# Mutating a nanobody against an archaeal MoaD/ThiS family protein

The target was a MoaD/ThiS family protein from a Thermoprotei archaeon.

Target sequence: MIVNDSSMRLYVRFYARIKEEMGREAVNLNVKGSAMNIIDLLRILSKDKKMRKGTLIDYYLQGKLLIAVNEEIIRRNEEGKLILKDGDIIDIMPLPSGG

Starting nanobody, numbered sequentially along the chain: QVQLVESGGGLVQAGASLRLSCAASGSISSSSILYMGWYRQAPGKQRELVAAINTVFSTINYADSVKGRFTISRDRAKNMVYLQMNSLKPEDTAVYYCNFELIYSAGGPDSWGQGTQVTVSS

Predicted complex (target, then binder):
Amino acid sequence: MIVNDSSMRLYVRFYARIKEEMGREAVNLNVKGSAMNIIDLLRILSKDKKMRKGTLIDYYLQGKLLIAVNEEIIRRNEEGKLILKDGDIIDIMPLPSGG
Amino acid sequence: QVQLVESGGGLVQAGASLRLSCAASGSISSSSILYMGWYRQAPGKQRELVAAINTVFSTINYADSVKGRFTISRDRAKNMVYLQMNSLKPEDTAVYYCNFELIYSAGGPDSWGQGTQVTVSS
């Protein structure tokens, strides 16, 4: 008898100073198939030992991130509501500089 | 090396319209640009973002003070950026600058052109 684990494959891309702070351009994640939103993803990425600890969640808390799922920008109050699905592509970049 | 040249400023009465243009001299690939933006600096104040185009998703951000009155646009073929300013107020008086943030840059814009003066009389 083979027990299949549900898993969700996510492809996350980083841009500009977010890429520099994370130390990589992109990451492929396999996560369990339970409901997971954008905030959950950010927490996982912020604790990944292959990336610089804490920087991504700090940018999020400061309101300095623009996040898209499958090329659709996620509005500020909707990150906790969107449930990610297998094969989703997430883009994470800084908001424009204030000058 | 790329230089940005702003034009289209002037002296106008409150309620008038102006259209600013931004031209890049030199060679820059549009694929290397993350944001194309307009900024302004009033005397004695810090430079602030007015409007920006995100080139990855083609979305636009505006400062709250200009929403509904200003429109940023670009001509992709010519790498030109424009700012249409309607219903101008004396508070819009400033030197206006354009600048680009690059996809590979660690920070925001760090070199600026001369800008173009916009003066709005009451």

All structures and binding effects described here were predicted by computation, and none was measured.

## Step 1: E101K/I103V/P109R

Mutating CDR3 with E101K/I103V/P109R was predicted to impair binding severely. In the starting nanobody, E101 hydrogen-bonded to target S97, I103 made a backbone hydrogen bond with target A16, and P109 grazed S97. The variant could not be placed reliably. Added positive charge near target R17 may have hurt, but the mutations were not separated.

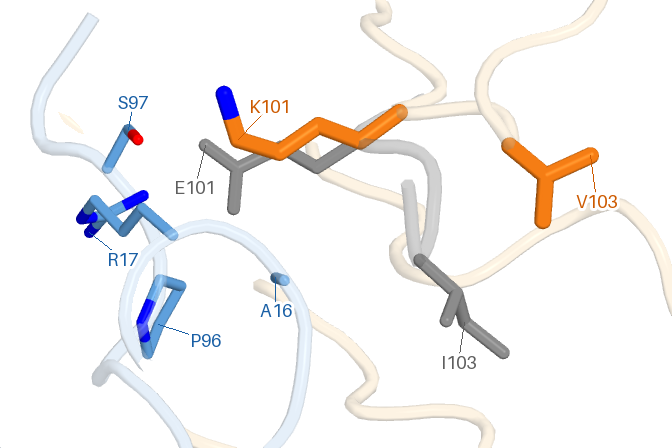
I103V and E101K overlaid on the earlier pose near target A16, R17, P96 and S97, with old side chains gray, new ones orange and target residues blue. In every panel, a dashed line is a polar contact in that particular model; the text follows the consensus of the predictions, so the two can differ.

## Step 2: I103P

I103P was predicted to improve binding, and became the working design. Proline gave up the backbone bond to target A16 and only brushed E20. Elsewhere, binder L34 gained packing on target A16 and M93, and binder E101 formed a salt bridge with R17, while framework Y39 and L49 lost contacts with the target's terminal glycines. The benefit probably came from reseating the nanobody, since the proline itself touched so little.

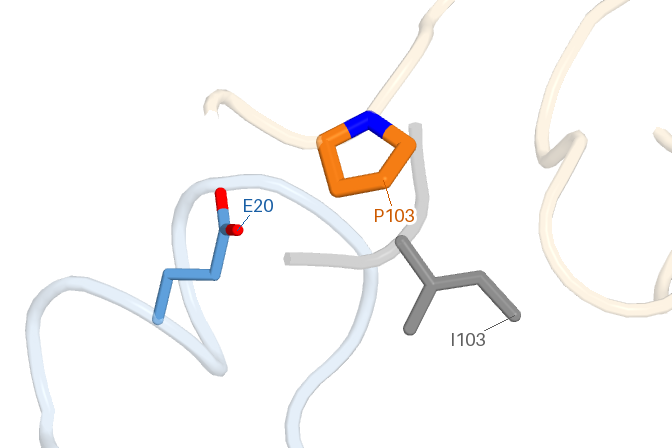
I103P beside target E20, with the old binder overlaid on the new pose.

## Step 3: Y35R/V56W

Y35R/V56W was predicted to impair binding badly, and no dependable pose emerged. In CDR1, Y35 had hydrogen-bonded to the backbone of target P94 and lain along P94, L95 and P96. In CDR2, V56 had rested on target Y15 and M93. Arginine put a charge against a nonpolar stretch and tryptophan added considerable bulk, so either could have been responsible.

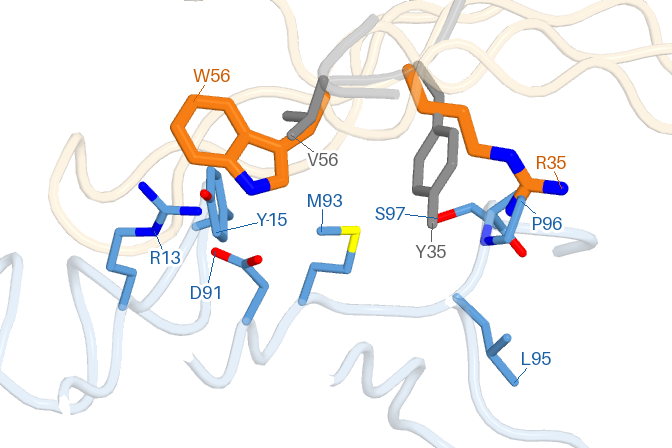
V56W and Y35R on the earlier pose, near target Y15, M93, L95 and P96.

## Step 4: Y35F/P109E

A large impairment of binding was predicted for Y35F/P109E. Phenylalanine kept the ring but lacked the hydroxyl to bond with target P94, while glutamate replaced a proline that had packed against target R17. The model could not settle on a complex, and with both positions changed, the hydroxyl's value remained uncertain.

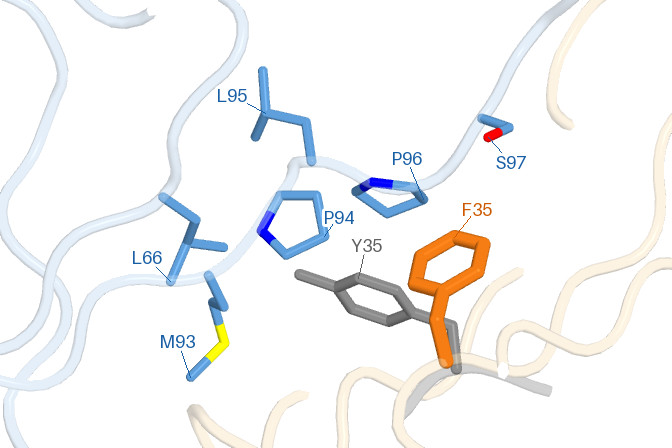
Y35F on the earlier pose, beside target P94, L95 and P96.

## Step 5: P109Q

P109Q alone was predicted to impair binding greatly, leaving no reliable pose. Glutamine could in principle hydrogen-bond with target R17, on which the proline had rested, but it also frees the backbone. I would infer that P109 helped hold CDR3 in shape.

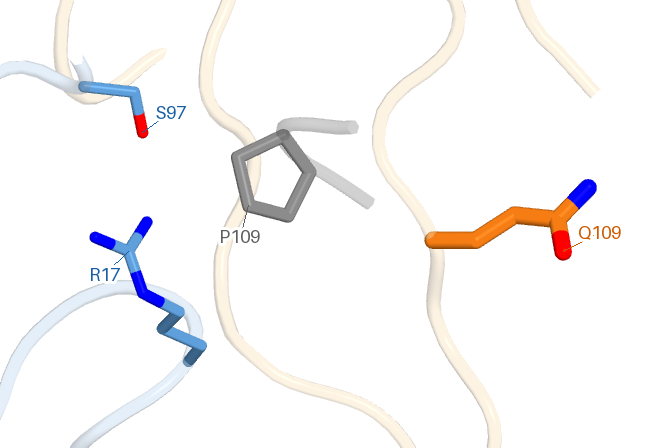
P109Q on the earlier pose, near target R17 and S97.

## Step 6: P109N

P109N, too, was predicted to impair binding sharply. The shorter amide, replacing the ring that packed on target R17, also left the nanobody without a convincing placement. Side-chain length or charge therefore seemed less likely to explain the losses at this position than the missing proline.

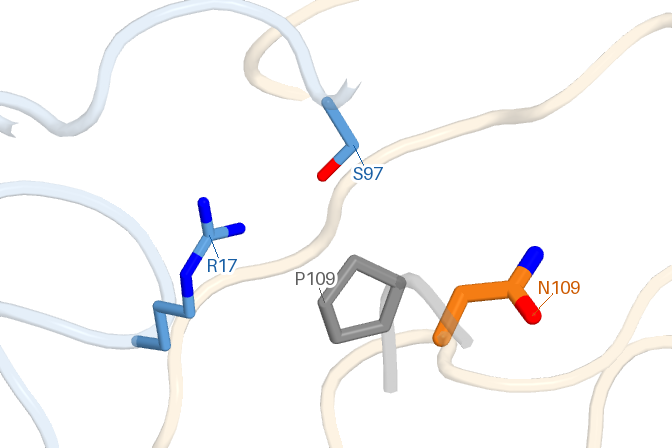
P109N on the earlier pose, with target R17 and S97.

## Step 7: L34D/Y35M/V56I

The prediction for L34D/Y35M/V56I was heavily impaired binding, with no trustworthy pose. Binder L34 had packed on target A16, M93 and P94, a greasy patch where an aspartate would be costly to bury. Methionine could not reproduce the hydrogen bond from Y35 to target P94. V56I, next to target Y15 and M93, was chemically milder, though its share was unknown.

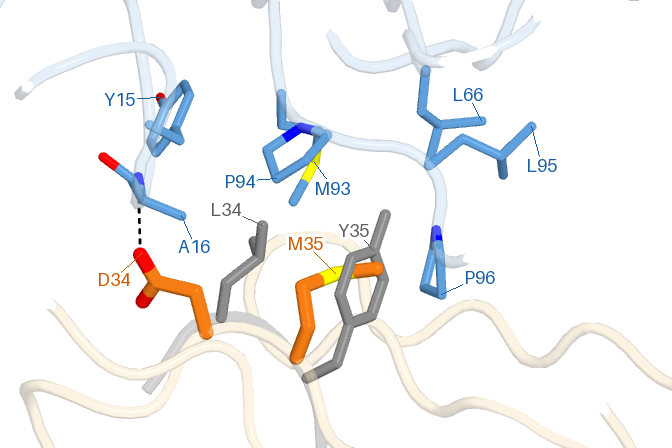
Y35M and L34D near target Y15, A16, M93 and P94 to P96.

## Step 8: F57L/N61F

The CDR2 pair F57L/N61F was predicted to improve binding and was carried into the working design. Leucine kept the phenylalanine's packing on target A68, E71, I73 and M93, dropping D91. N61 had made no lasting contact, whereas F61 packed on target L66 and I73, and binder T59 also settled against I73. Wider coverage of this largely hydrophobic face was a plausible cause, although neither mutation was tried alone.

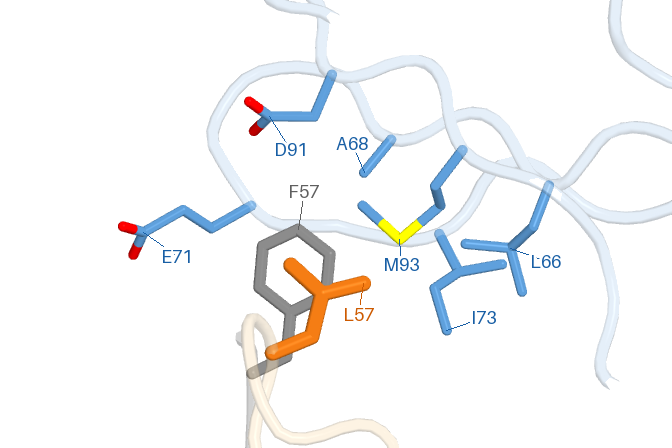
F57L among target L66, A68, E71, I73, D91 and M93.

## Step 9: Y35W/L57T

Y35W/L57T was predicted to impair binding markedly, although a pose survived. Tryptophan kept the hydrogen bond to target P94 and the packing on L95 and P96, and reached L66, which binder F61 no longer touched. Threonine held only target I73, losing A68, E71 and M93. The small polar residue probably left this patch underfilled, and the larger ring may have crowded F61.

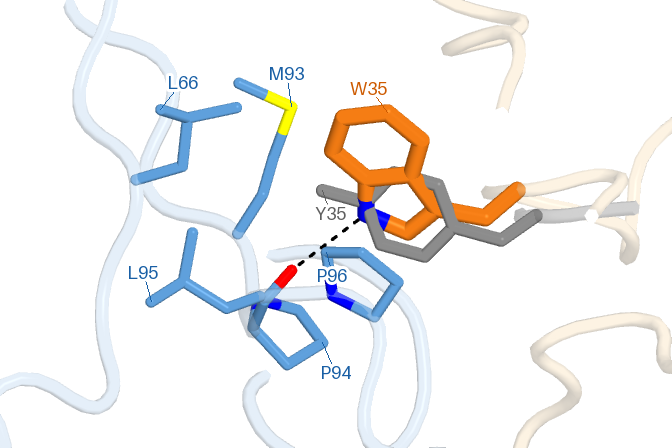
Y35W beside target L66, M93, P94, L95 and P96.

## Step 10: L57F/F61N/P103F

L57F/F61N/P103F was predicted to impair binding drastically, with no credible pose. The first two mutations undid step 8, removing the ring that had covered target L66 and I73. What remained was the step 2 design with phenylalanine at 103. Since that design had held a pose, the bulky ring apparently fitted poorly where proline had sat against target E20.

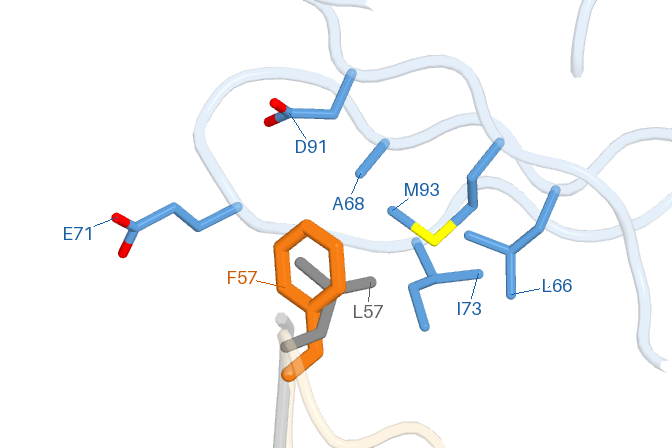
L57F among target L66, A68, E71, I73, D91 and M93.

## Step 11: G108L

In CDR3, G108L was predicted to impair binding. Neither glycine nor leucine made lasting contact with the target. However, binder Y104 lost its hydrogen bond to target E21 and its packing on E21 and R52, while binder F61 picked up P96. The effect looked indirect, perhaps because the loop needed a backbone shape that glycine adopts more easily.

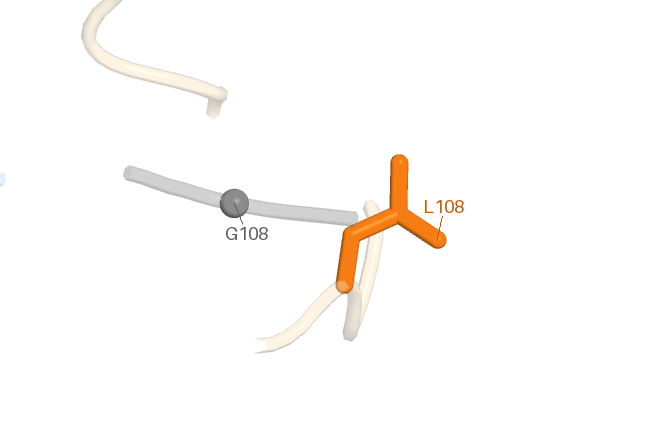
G108L with the old binder overlaid on the new pose and no target residue close enough to draw.

## Step 12: N54Q/Y104N/P109W

For N54Q/Y104N/P109W, binding was predicted to be severely impaired, and the pose became unreliable. Binder Y104 had packed against target R17, E20, E21 and R52, with hydrogen bonds to E20 and E21, a span too wide for asparagine. CDR2's N54 had only skimmed target L66 and M93. Replacing P109 had already been enough to lose the pose, so the other mutations could not be judged.

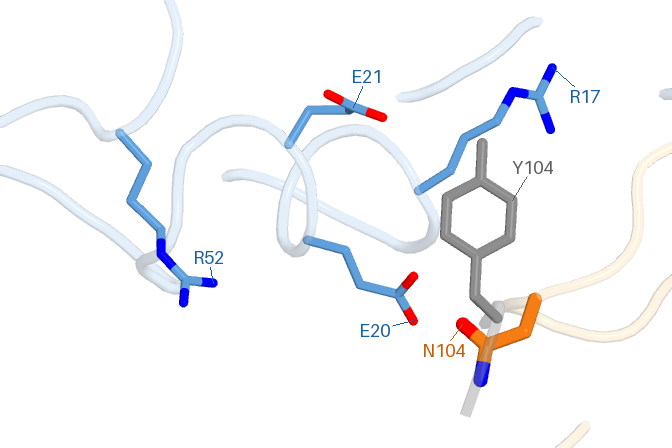
Y104N near target R17, E20, E21 and R52.

## Step 13: Y35K/E101R/D110S

Y35K/E101R/D110S was predicted to impair binding strongly, and gave no well-defined complex. Lysine removed the binder's ring from target P94 to P96, and E101R turned a salt bridge with target R17 into a likely repulsion. CDR3's D110 had made no regular contact, making the first two mutations the more obvious suspects.

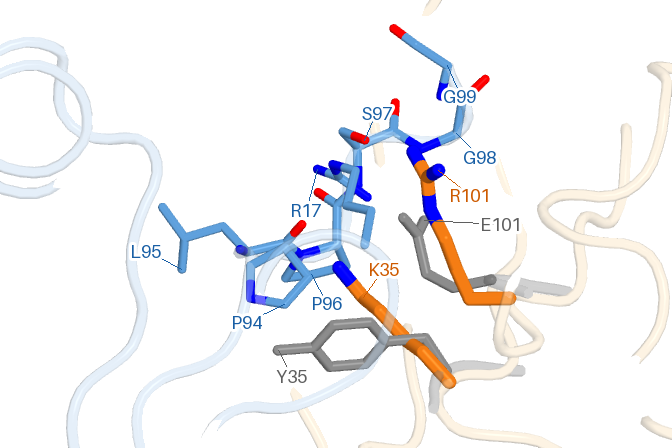
Y35K and E101R on the earlier pose, near target R17 and the stretch from P94 to G99.

## Step 14: L57H/Y104K

L57H/Y104K was predicted to impair binding. Histidine kept the leucine's packing partners and added hydrogen bonds to target E71 and D91, while binder V56 lost M93. Lysine retained the packing and backbone bond to target E20, but lost the tyrosine's contacts with R17, E21 and R52. The new hydrogen bonds may not have repaid those losses or the cost of burying polar groups.

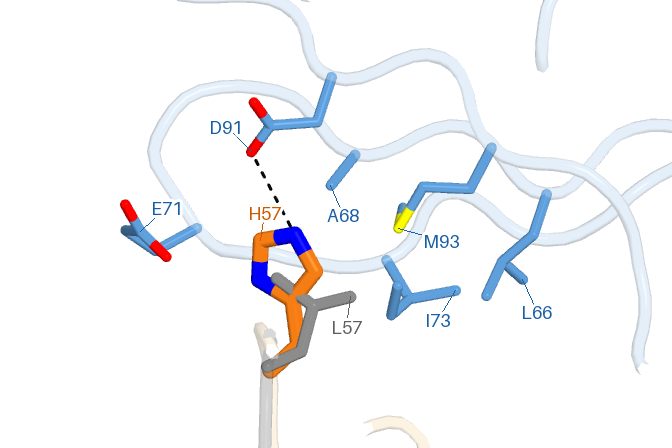
L57H among target A68, E71, I73, D91 and M93.

## Step 15: P103I/Y104H/S105R

Rewriting CDR3 with P103I/Y104H/S105R was predicted to improve binding, and this became the working design. The restored isoleucine regained its backbone bond to target A16 and packed on Y15. H104 exchanged the tyrosine's broad contacts for a hydrogen bond to target K19. R105 lost the serine's hydrogen bonds to target E20 and only grazed A16, R17 and E20.

Around them, binder L34 traded target A16 for Y15, F61 gained P96, and A106 packed on R17, whose salt bridge with binder E101 disappeared. The loop seemed to have found another way to sit, and no single mutation could be credited.

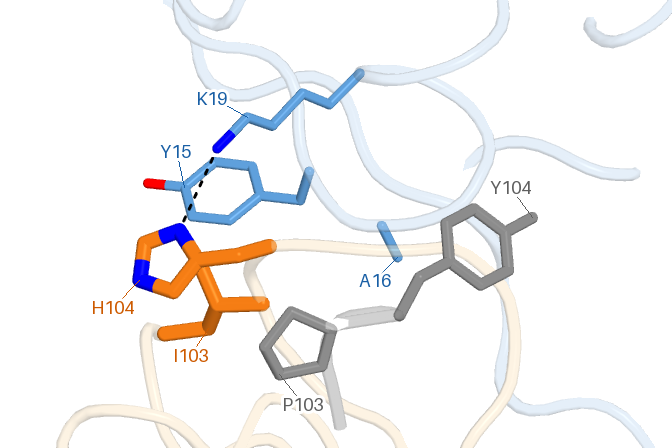
Y104H and P103I near target Y15, A16 and K19, with the old binder overlaid on the new pose.

## Step 16: F61N/R105S

Restoring two starting residues with F61N/R105S was predicted to impair binding greatly. Asparagine lost the ring's packing on target L66 and P96, and binder L34 came away from Y15. Serine, like arginine, made only glancing contact. The lost aromatic packing was the more visible explanation, though a contribution from arginine's charge near target E20 could not be excluded.

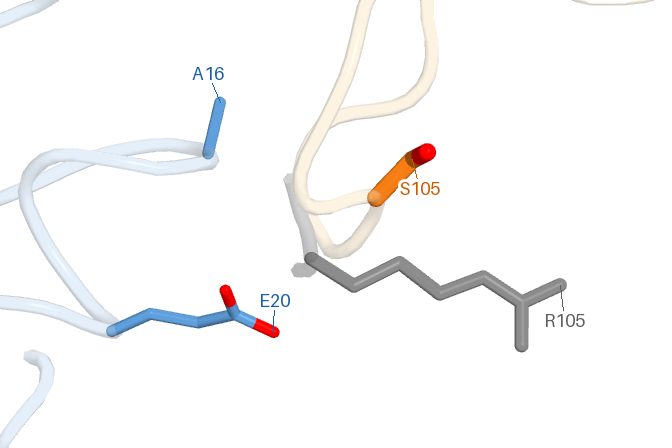
R105S near target A16 and E20.

## Step 17: Y35R/F61Y

With Y35R/F61Y, binding was predicted to be badly impaired, and the nanobody had no dependable placement. Arginine again displaced the tyrosine that bonded to target P94 and packed on L95 and P96. F61Y added a hydroxyl near nonpolar target L66 and P96. Y35R had also accompanied the lost pose in step 3, making it the likelier cause.

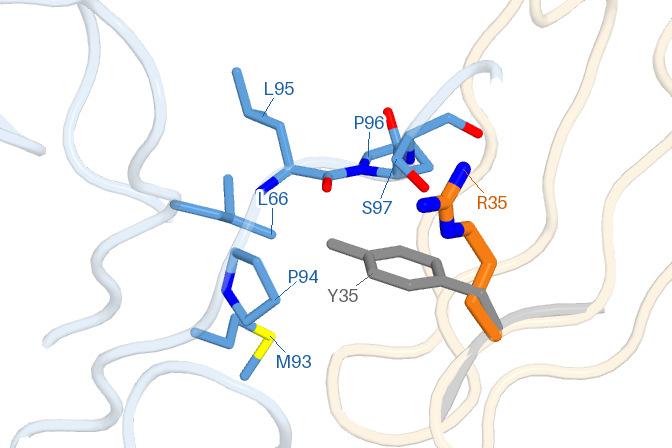
Y35R on the earlier pose, near target L66, M93 and P94 to S97.

## What this target wants from a binder

The best design came from step 15 and differed from the start by F57L/N61F/Y104H/S105R. It was predicted to bind far better than the starting nanobody, with moderate confidence in the modelled interface.

Final sequence: QVQLVESGGGLVQAGASLRLSCAASGSISSSSILYMGWYRQAPGKQRELVAAINTVLSTIFYADSVKGRFTISRDRAKNMVYLQMNSLKPEDTAVYYCNFELIHRAGGPDSWGQGTQVTVSS

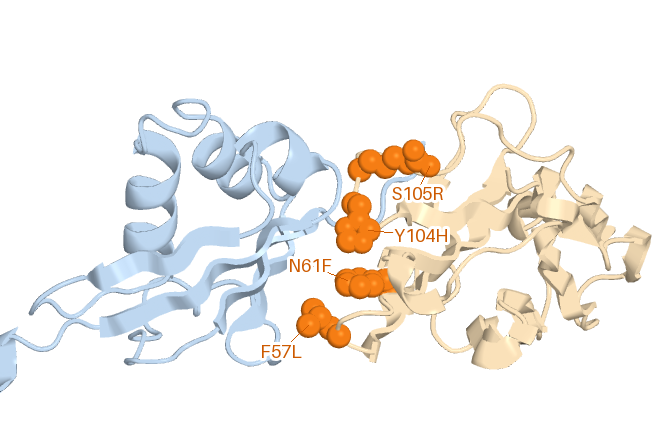
The final complex, with the target pale blue, the binder pale orange and side chains that differ from the start as orange spheres.

The predictions favored hydrophobic coverage of the target's strands and C-terminal tail. Binder L34 and V56 met target Y15, with L34 also on M93 and P94. L57 covered target L66, A68, E71, I73 and M93, and F61 bridged L66 and P96. Binder Y35 supplied both a ring against target L95 and P96 and a hydrogen bond to the P94 backbone. Every variant replacing it fared much worse, though each carried other mutations.

In CDR3, the favored arrangement had I103 on target Y15 and A16, H104 bonded to K19, A106 against R17 and E20, and E101 bonded to the S97 backbone. Proline also served at 103 in an earlier setting. G108 and especially P109 were best left alone, probably for loop shape.

The predictions argued against phenylalanine at binder position 103 and, less directly because the mutations came in groups, against charge at 34 or 35, polar residues at 57 or 61, and positive charge at 101.